A glutamate sits on a helix of HypA, a hydrogenase maturation factor, right beside an exposed β-strand. That helix and strand form the site for this 65-residue minibinder. All structures and binding effects here are computational estimates that only experiments could confirm.

Target: MHELTITQNILDIVLKEAKAARANKVTRINLVIGELSGVVGDCVQFYFEFLKKGSAAEEATVNFTLVPAELRCRHCLASFNPRDSIWVCPDCGSASLEVVSGRDCYVESIEVEQ

Starting binder: NPVRVILAVLKPDGTLIITIDDGNRLIIYRQPVRSDREEIIIRRNGYRIIAEVRDGRVSVRIEPA

Modelled complex:
Amino acid sequence: MHELTITQNILDIVLKEAKAARANKVTRINLVIGELSGVVGDCVQFYFEFLKKGSAAEEATVNFTLVPAELRCRHCLASFNPRDSIWVCPDCGSASLEVVSGRDCYVESIEVEQ
Amino acid sequence: NPVRVILAVLKPDGTLIITIDDGNRLIIYRQPVRSDREEIIIRRNGYRIIAEVRDGRVSVRIEPA
């Protein structure tokens, strides 16, 4: 189950960074979720509530920032959001596309107390 | 409250770690760096934290927003 694994990896990152900062408590985790990442934020939240127990992140809240997909045509340089899974340039019909944003899911920041 | 930079480190995997103290708690920012020259601006408590990455090195300054 990829959301469970993703959530465990997120928590591991958070706890490692909190420990490196010599913090006792994590209060907030800010995640970026790209539209193309395949990650469902509600699933991450669901698993996080169970995985955080007994850790420095037990009382932490999770905040999500959703980033829409943006593609750029390599041929005519138009930028667009891919609609209905149609991956061709709407201006010129080229399929030679670059993903500009919306691919990643990552921990943007965490807030901690010492 | 004034904002202070505690730490700014560019990891080998390209992740920039910036830890700030905002007077109440520490905030640990993790920013992907995709080029050898990049400027990252973080806004907190009416301040701009400006991190410049250049050839694997990081410099940070704080300006009022």
């Amino acid at each position: 189950m990829h959301e469970l694994t993703i959530t465990q990896n997120i928590l591991d990152i958070v706890l490692k960074e909190a420990k490196a900062a010599r913090a006792n408590k994590v209060t907030r985790i800010n995640l970026v979720i790209g539209e193309l990442s395949g990650v469902v934020g509600d699933c991450v939240q669901f698993y996080f509530e169970f995985l955080k127990k007994g850790s420095a992140a037990e009382e932490a809240t999770v905040n999500f920032t959703l980033v829409p997909a943006e593609l750029r045509c390599r041929h005519c340089l138009a930028s667009f959001n891919p609609r209905d899974s149609i991956w061709v340039c709407p201006d010129c019909g080229s399929a030679s596309l670059e993903v500009v944003s919306g691919r990643d899911c990552y921990v943007e920041s965490i807030e901690v107390e010492q | 409250n004034p904002v202070r930079v505690i730490l700014a480190v560019l990891k080998p995997d390209g992740t920039l770690i910036i830890t700030i103290d905002d007077g109440n708690r520490l905030i640990i920012y993790r920013q992907p760096v995709r080029s050898d020259r990049e400027e990252i601006i973080i806004r907190r408590n009416g301040y701009r934290i400006i991190a410049e990455v250049r050839d694997g090195r990081v410099s940070v300054r704080i300006e009022p927003a």

The binder's third strand pairs with the target strand through backbone hydrogen bonds, from Leu26, Ile28 and Arg30 to HypA's Val112, Ile110 and Glu108, respectively. The helix glutamate, Glu17, forms salt bridges with binder Lys11 and Arg30. Each step mutates the baseline, meaning the best binder so far, and is compared with it.

## Step 1: Tyr29 and Arg34

Glutamate in place of Tyr29, with asparagine in place of Arg34, gives a predicted loss. Tyr29 rests against target Ser109, while loop residue Arg34 has no lasting contact. The variant cannot be placed reliably, but a new negative charge near HypA's acidic strand is a plausible cause.

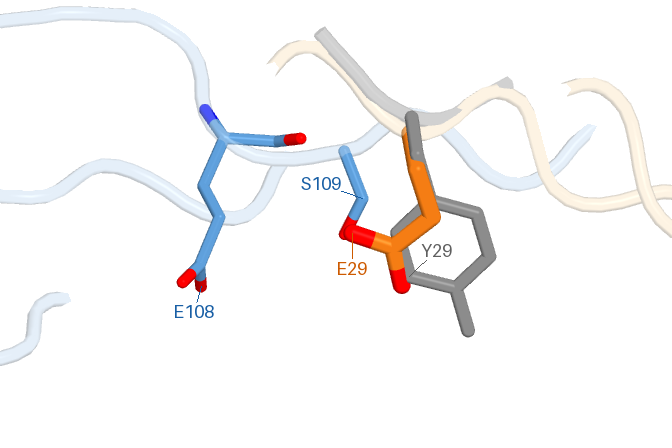
Glutamate (orange) in place of Tyr29 (gray), with target Glu108 and Ser109 (blue). These views use one predicted model apiece and draw its polar contacts as dashes; some don't hold up in repeat predictions, and the text doesn't count them.

## Step 2: Lys11, Leu26 and Pro32

With asparagine in place of Lys11, valine in place of Leu26 and arginine in place of Pro32, predicted binding is essentially unchanged. These positions give up contacts with target Glu17, Gln114 and Tyr106, respectively, while binder Ile28 gains one with target Ala21. Either the lost contacts matter little or the changes offset each other. The baseline stays.

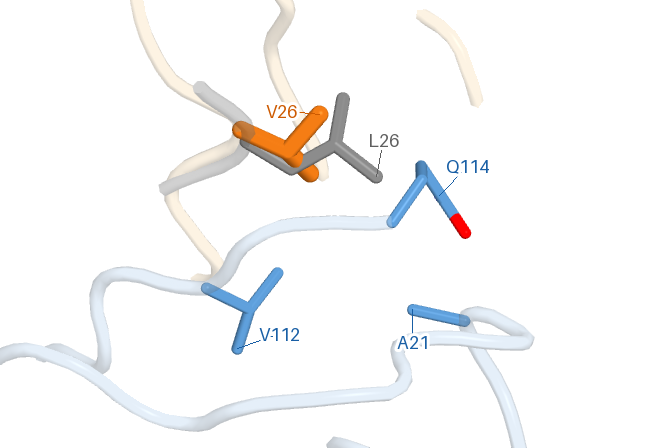
Valine in place of Leu26, with target Ala21, Val112 and Gln114.

## Step 3: Ile27 and Ile28

Predicted affinity falls with tryptophan in place of Ile27 and phenylalanine in place of Ile28. The binder shifts: position 27 leaves target Glu111 for Arg103 and Asp104, and the backbone at 28 pairs with target Arg103 instead of Ile110. The bulky rings together may not fit the original arrangement.

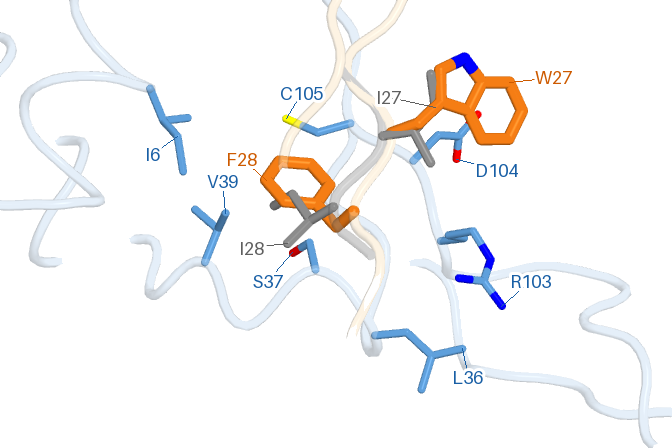
Tryptophan in place of Ile27 and phenylalanine in place of Ile28, with the old binder overlaid on the new pose near target Arg103, Asp104 and Cys105.

## Step 4: Arg25 and Arg44

Combining asparagine in place of Arg25 with lysine in place of Arg44 is predicted to be deleterious. Both arginines form salt bridges with target Glu111, and Arg25 also hydrogen-bonds to target Thr27. No dependable complex emerges, so weakened charge pairing is only a likely explanation.

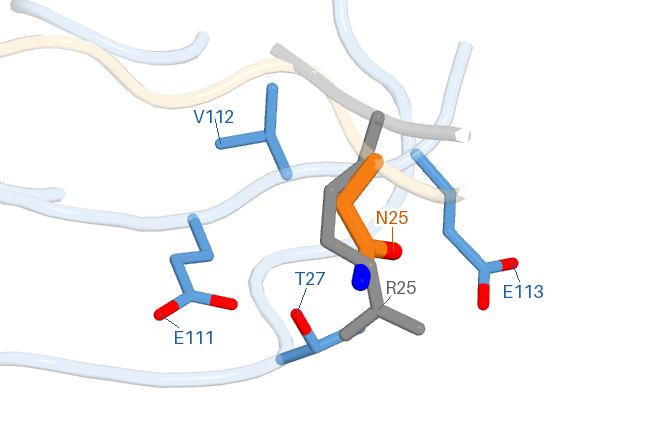
Asparagine in place of Arg25, near target Thr27 and Glu111.

## Step 5: Ile27

Asparagine in place of Ile27, on its own, reduces predicted binding. The isoleucine lies against target Glu111, and its β-branched shape suits the pairing strand. Asparagine is polar and a poorer strand former, which may explain why the variant has no clear placement.

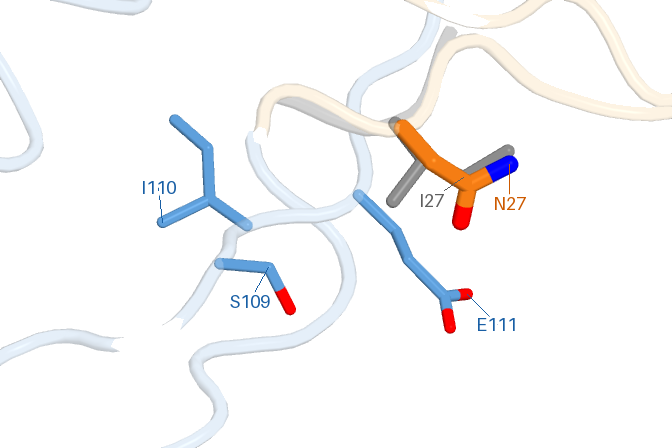
Asparagine in place of Ile27, beside target Ser109, Ile110 and Glu111.

## Step 6: Lys11, Asn24 and Tyr29

Histidine in place of Lys11, serine in place of Asn24 and phenylalanine in place of Tyr29 bring a predicted gain. Phe29 keeps the ring against target Ser109 without the hydroxyl, position 11 loses its salt bridge to target Glu17, and loop position 24 still has no stable contact. These changes do not explain the gain or single out a mutation. All three enter the baseline.

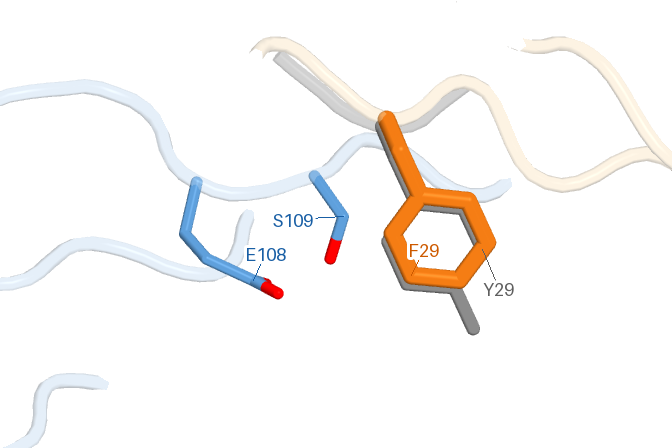
Phenylalanine in place of Tyr29, beside target Glu108 and Ser109.

## Step 7: Leu26, Arg30 and Arg44

Predicted affinity falls sharply with isoleucine in place of Leu26, alanine in place of Arg30 and valine in place of Arg44. Ile26 keeps leucine's contacts, and Arg44 is already disengaged in this baseline, so suspicion falls on Ala30. It retains the backbone hydrogen bond but cannot reach target Ile13 and Val107 or form the salt bridge to Glu17. New packing by binder Ile17 and Ile28 apparently fails to compensate.

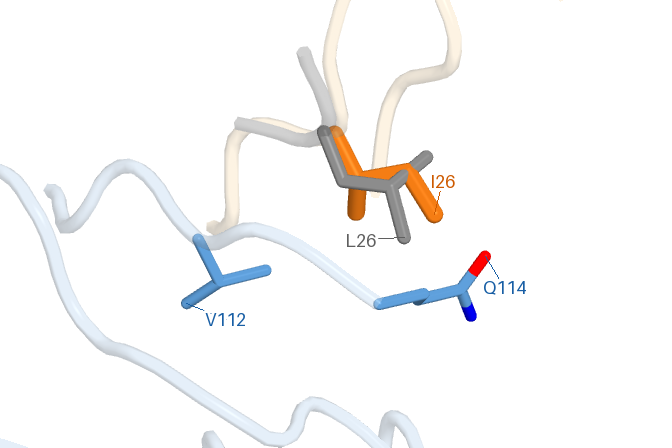
Isoleucine in place of Leu26, with target Val112 and Gln114.

## Step 8: Leu26

Valine in place of Leu26 is predicted to be neutral. The shorter side chain loses target Gln114 but keeps both packing and backbone pairing with Val112, suggesting that the Gln114 contact is dispensable. Leucine stays in the baseline.

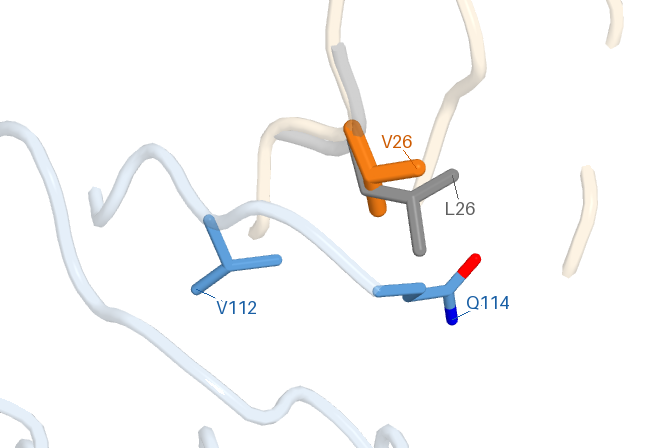
Valine in place of Leu26, with target Val112 and Gln114.

## Step 9: Leu26, Gln31 and Arg44

Tyrosine in place of Leu26, leucine in place of Gln31 and proline in place of Arg44 produce a predicted loss. Tyr26 preserves the existing contacts, and position 31 gives up only a glancing touch on target Glu108. The cause may lie within the binder, where proline, lacking an amide hydrogen, could disturb the fourth strand.

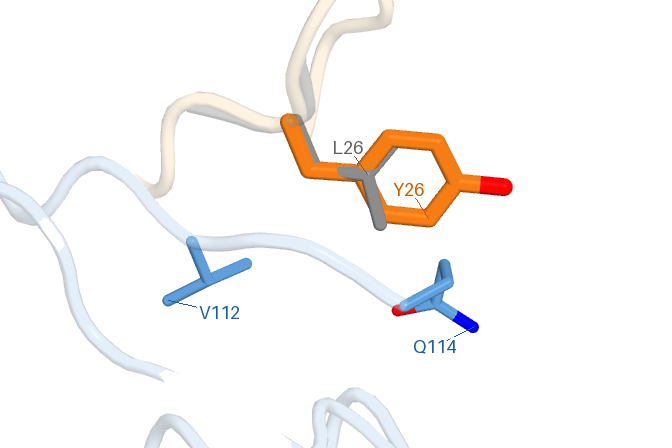
Tyrosine in place of Leu26, with target Val112 and Gln114.

## Step 10: Pro2, Leu26 and Arg30

With glutamate in place of Pro2, isoleucine in place of Leu26 and alanine in place of Arg30, predicted binding is reduced. Position 2 is off the interface and Ile26 keeps its partners, while Ala30 again loses target Ile13, Val107 and Glu17. This points to the arginine, although both alanine variants also carry Ile26.

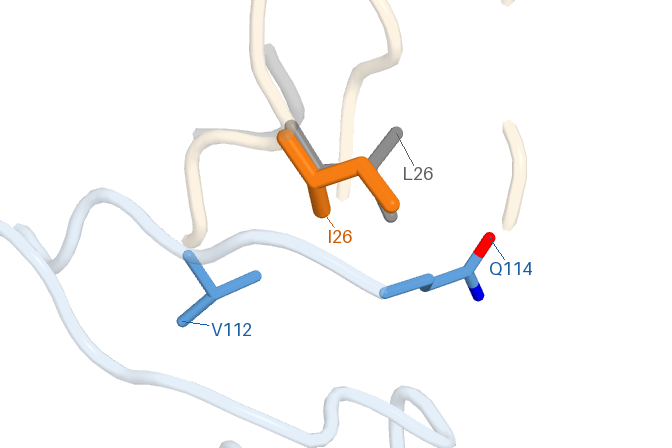
Isoleucine in place of Leu26, beside target Val112 and Gln114.

## Step 11: Ile17

Predicted affinity rises with serine in place of Ile17. On the binder's second strand, isoleucine only grazes target Glu17, whereas serine hydrogen-bonds to it. A small hydroxyl donor probably suits the carboxylate better than a hydrocarbon does. Ser17 is carried forward.

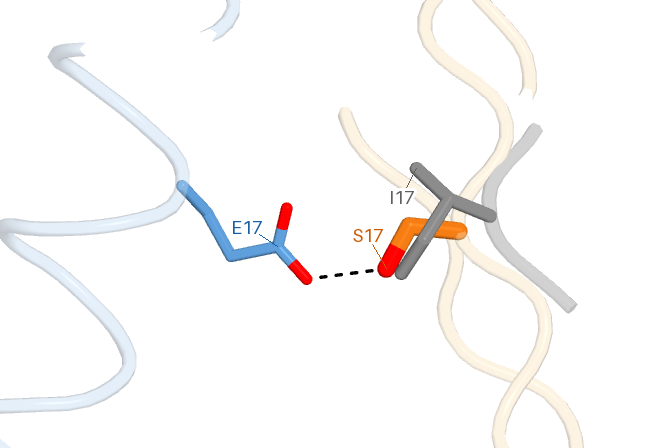
Serine in place of binder Ile17, with target Glu17.

## Step 12: Ile20 and Arg43

Valine in place of Ile20, together with proline in place of Arg43, is predicted to be beneficial. These positions, on the second and fourth strands, make no persistent contact with HypA before or after, so the interface offers no explanation. Both mutations join the baseline.

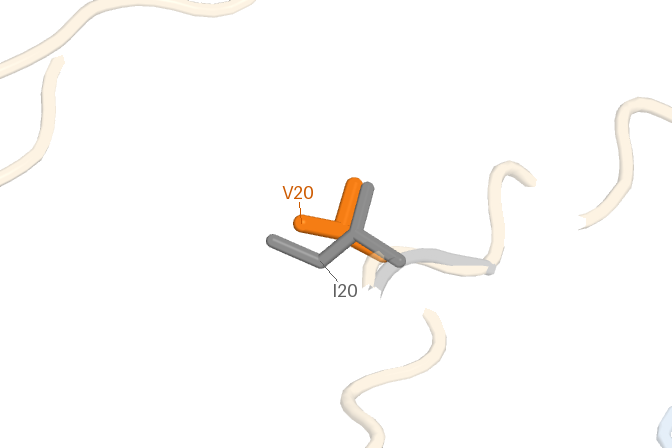
Valine in place of Ile20, with no target residue near enough to show.

## Step 13: Leu26, Arg54 and Ile62

Valine in place of Leu26, valine in place of Arg54 and alanine in place of Ile62 leave predicted binding about level. Val26 again holds target Val112 and releases Gln114, while the other positions, on the fifth and sixth strands, lie outside the interface. None is kept.

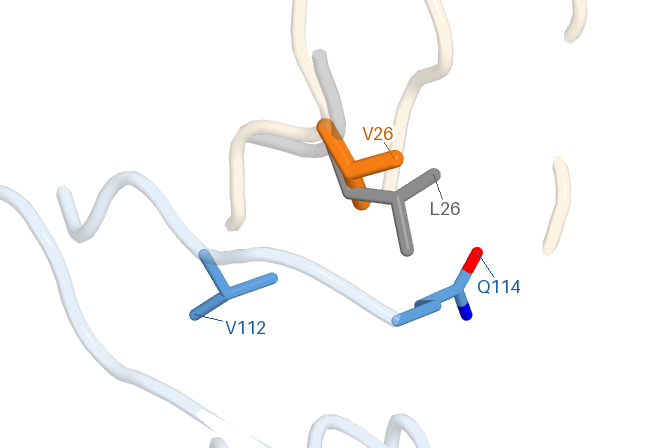
Valine in place of Leu26, near target Val112 and Gln114.

## Step 14: Leu7 and Arg25

Tryptophan in place of Leu7 and histidine in place of Arg25 lead to a predicted loss. Trp7 still meets target Ala20, but His25 only brushes target Glu111, and the salt bridge is gone. Histidine, shorter and mostly uncharged, is the likelier cause, though tryptophan's bulk may contribute.

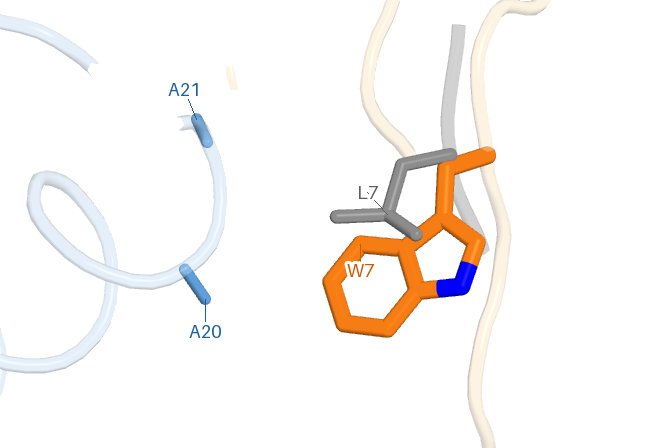
Tryptophan in place of Leu7, by target Ala20 and Ala21.

## Step 15: Leu7 and Leu26

Predicted binding is effectively unchanged with serine in place of Leu7 and valine in place of Leu26. Contacts with target Ala20 and Gln114 disappear, as does a hydrogen bond that binder His11 makes to target Glu17 in this baseline. All seem peripheral, and the baseline stands.

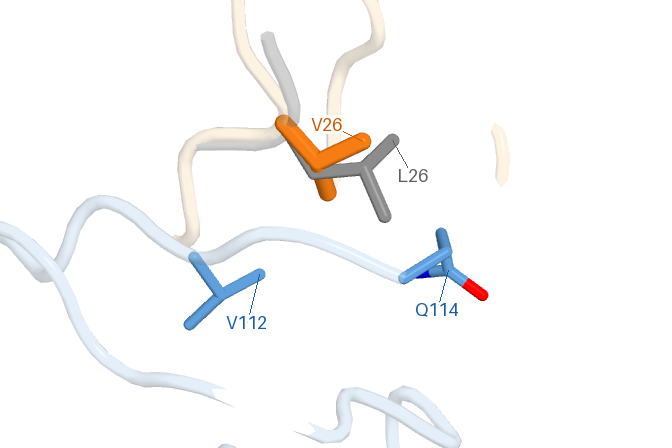
Valine in place of Leu26, beside target Val112 and Gln114.

## Step 16: Asn1, Leu26 and Glu52

With leucine in place of Asn1, valine in place of Leu26 and aspartate in place of Glu52, predicted affinity falls. Val26 here reaches both Val112 and Gln114 on HypA, and the other positions stay off the interface, leaving the result unexplained by contacts. Since Val26 alone is neutral, the other mutations are probably involved.

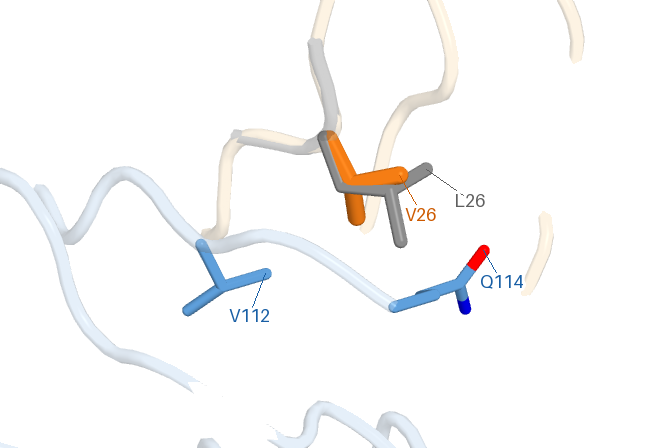
Valine in place of Leu26, shown with target Val112 and Gln114.

## Step 17: Ser17, Thr19 and Ile28

Aspartate in place of Ser17, tryptophan in place of Thr19 and tryptophan in place of Ile28 cause a large predicted loss. In the baseline, Ser17 hydrogen-bonds to target Glu17, Thr19 skims target Ala21, and Ile28 nestles among target Glu17, Ala21 and Val112. The variant's placement is uncertain, but aspartate could repel Glu17, and the tryptophans could crowd the helix.

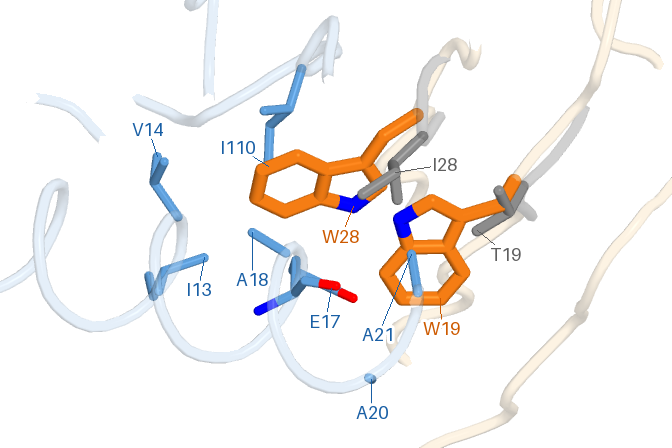
Tryptophans in place of Thr19 and Ile28, with the variant overlaid on the earlier pose near target Glu17, Ala21 and Ile110.

## Step 18: Arg25, Ile27 and Phe29

The combination of alanine in place of Arg25, tyrosine in place of Ile27 and valine in place of Phe29 is predicted to be strongly deleterious. Ala25 and Tyr27 still touch target Glu111, but the salt bridge is lost, and Val29 hardly reaches target Ser109. Losing both charge and ring may outweigh a new hydrogen bond from binder Arg30 to the backbone of target Val107.

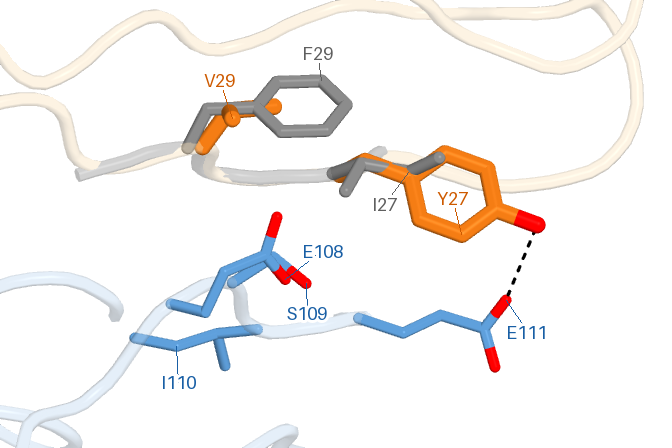
Tyrosine in place of Ile27 and valine in place of Phe29, along target Glu108 to Glu111.

## Step 19: Leu26, Ile27 and Arg30

Lysine in place of Leu26, tyrosine in place of Ile27 and leucine in place of Arg30 reduce predicted binding. Backbone pairing survives, and Tyr27 still lies against target Glu111. However, Lys26 loses the packing against target Val112 and Gln114, and Leu30 loses target Ile13 and the salt bridge to Glu17. Strand pairing appears to need support from the side chains.

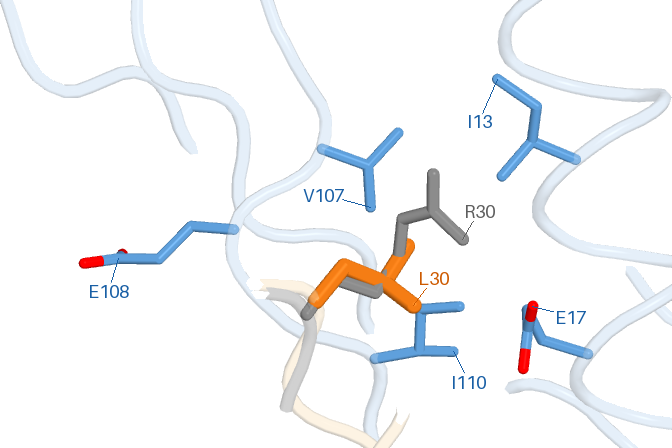
Leucine in place of Arg30, near target Ile13, Glu17 and Val107.

## What HypA wants from a binder

The best design is the baseline from step 12, carrying His11, Ser17, Val20, Ser24, Phe29 and Pro43. It shows a large predicted gain over the start, and its interface is modelled with confidence.

Final binder: NPVRVILAVLHPDGTLSITVDDGSRLIIFRQPVRSDREEIIIPRNGYRIIAEVRDGRVSVRIEPA

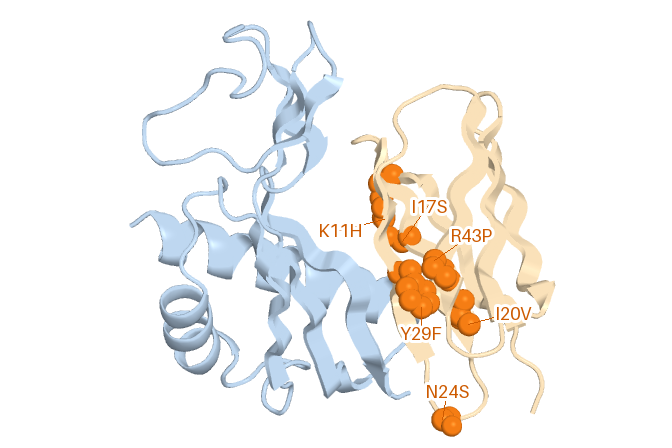
The final complex, with HypA in pale blue, the binder in pale orange and side chains that differ from the start as orange spheres.

The predictions favor a binder strand that pairs with HypA from Glu108 to Val112. Along that binder strand, they favor a hydrophobic residue at 26, where leucine and valine both serve, isoleucines at 27 and 28, and an aromatic ring at 29 against target Ser109.

They also favor partners for the target's glutamates. Binder Arg25 pairs with Glu111, and Arg30 pairs with Glu17 while its long side chain covers target Ile13 and Val107. Binder Ser17 adds a hydrogen bond to Glu17, and is the only predicted gain traced to a single mutation.

The predictions argue against acidic residues at binder positions 17 and 29, asparagine at 27, bulky rings at 28, and removing Arg25 or Arg30. Apart from asparagine at 27, these warnings rest on combined mutations, so each position's share remains an inference.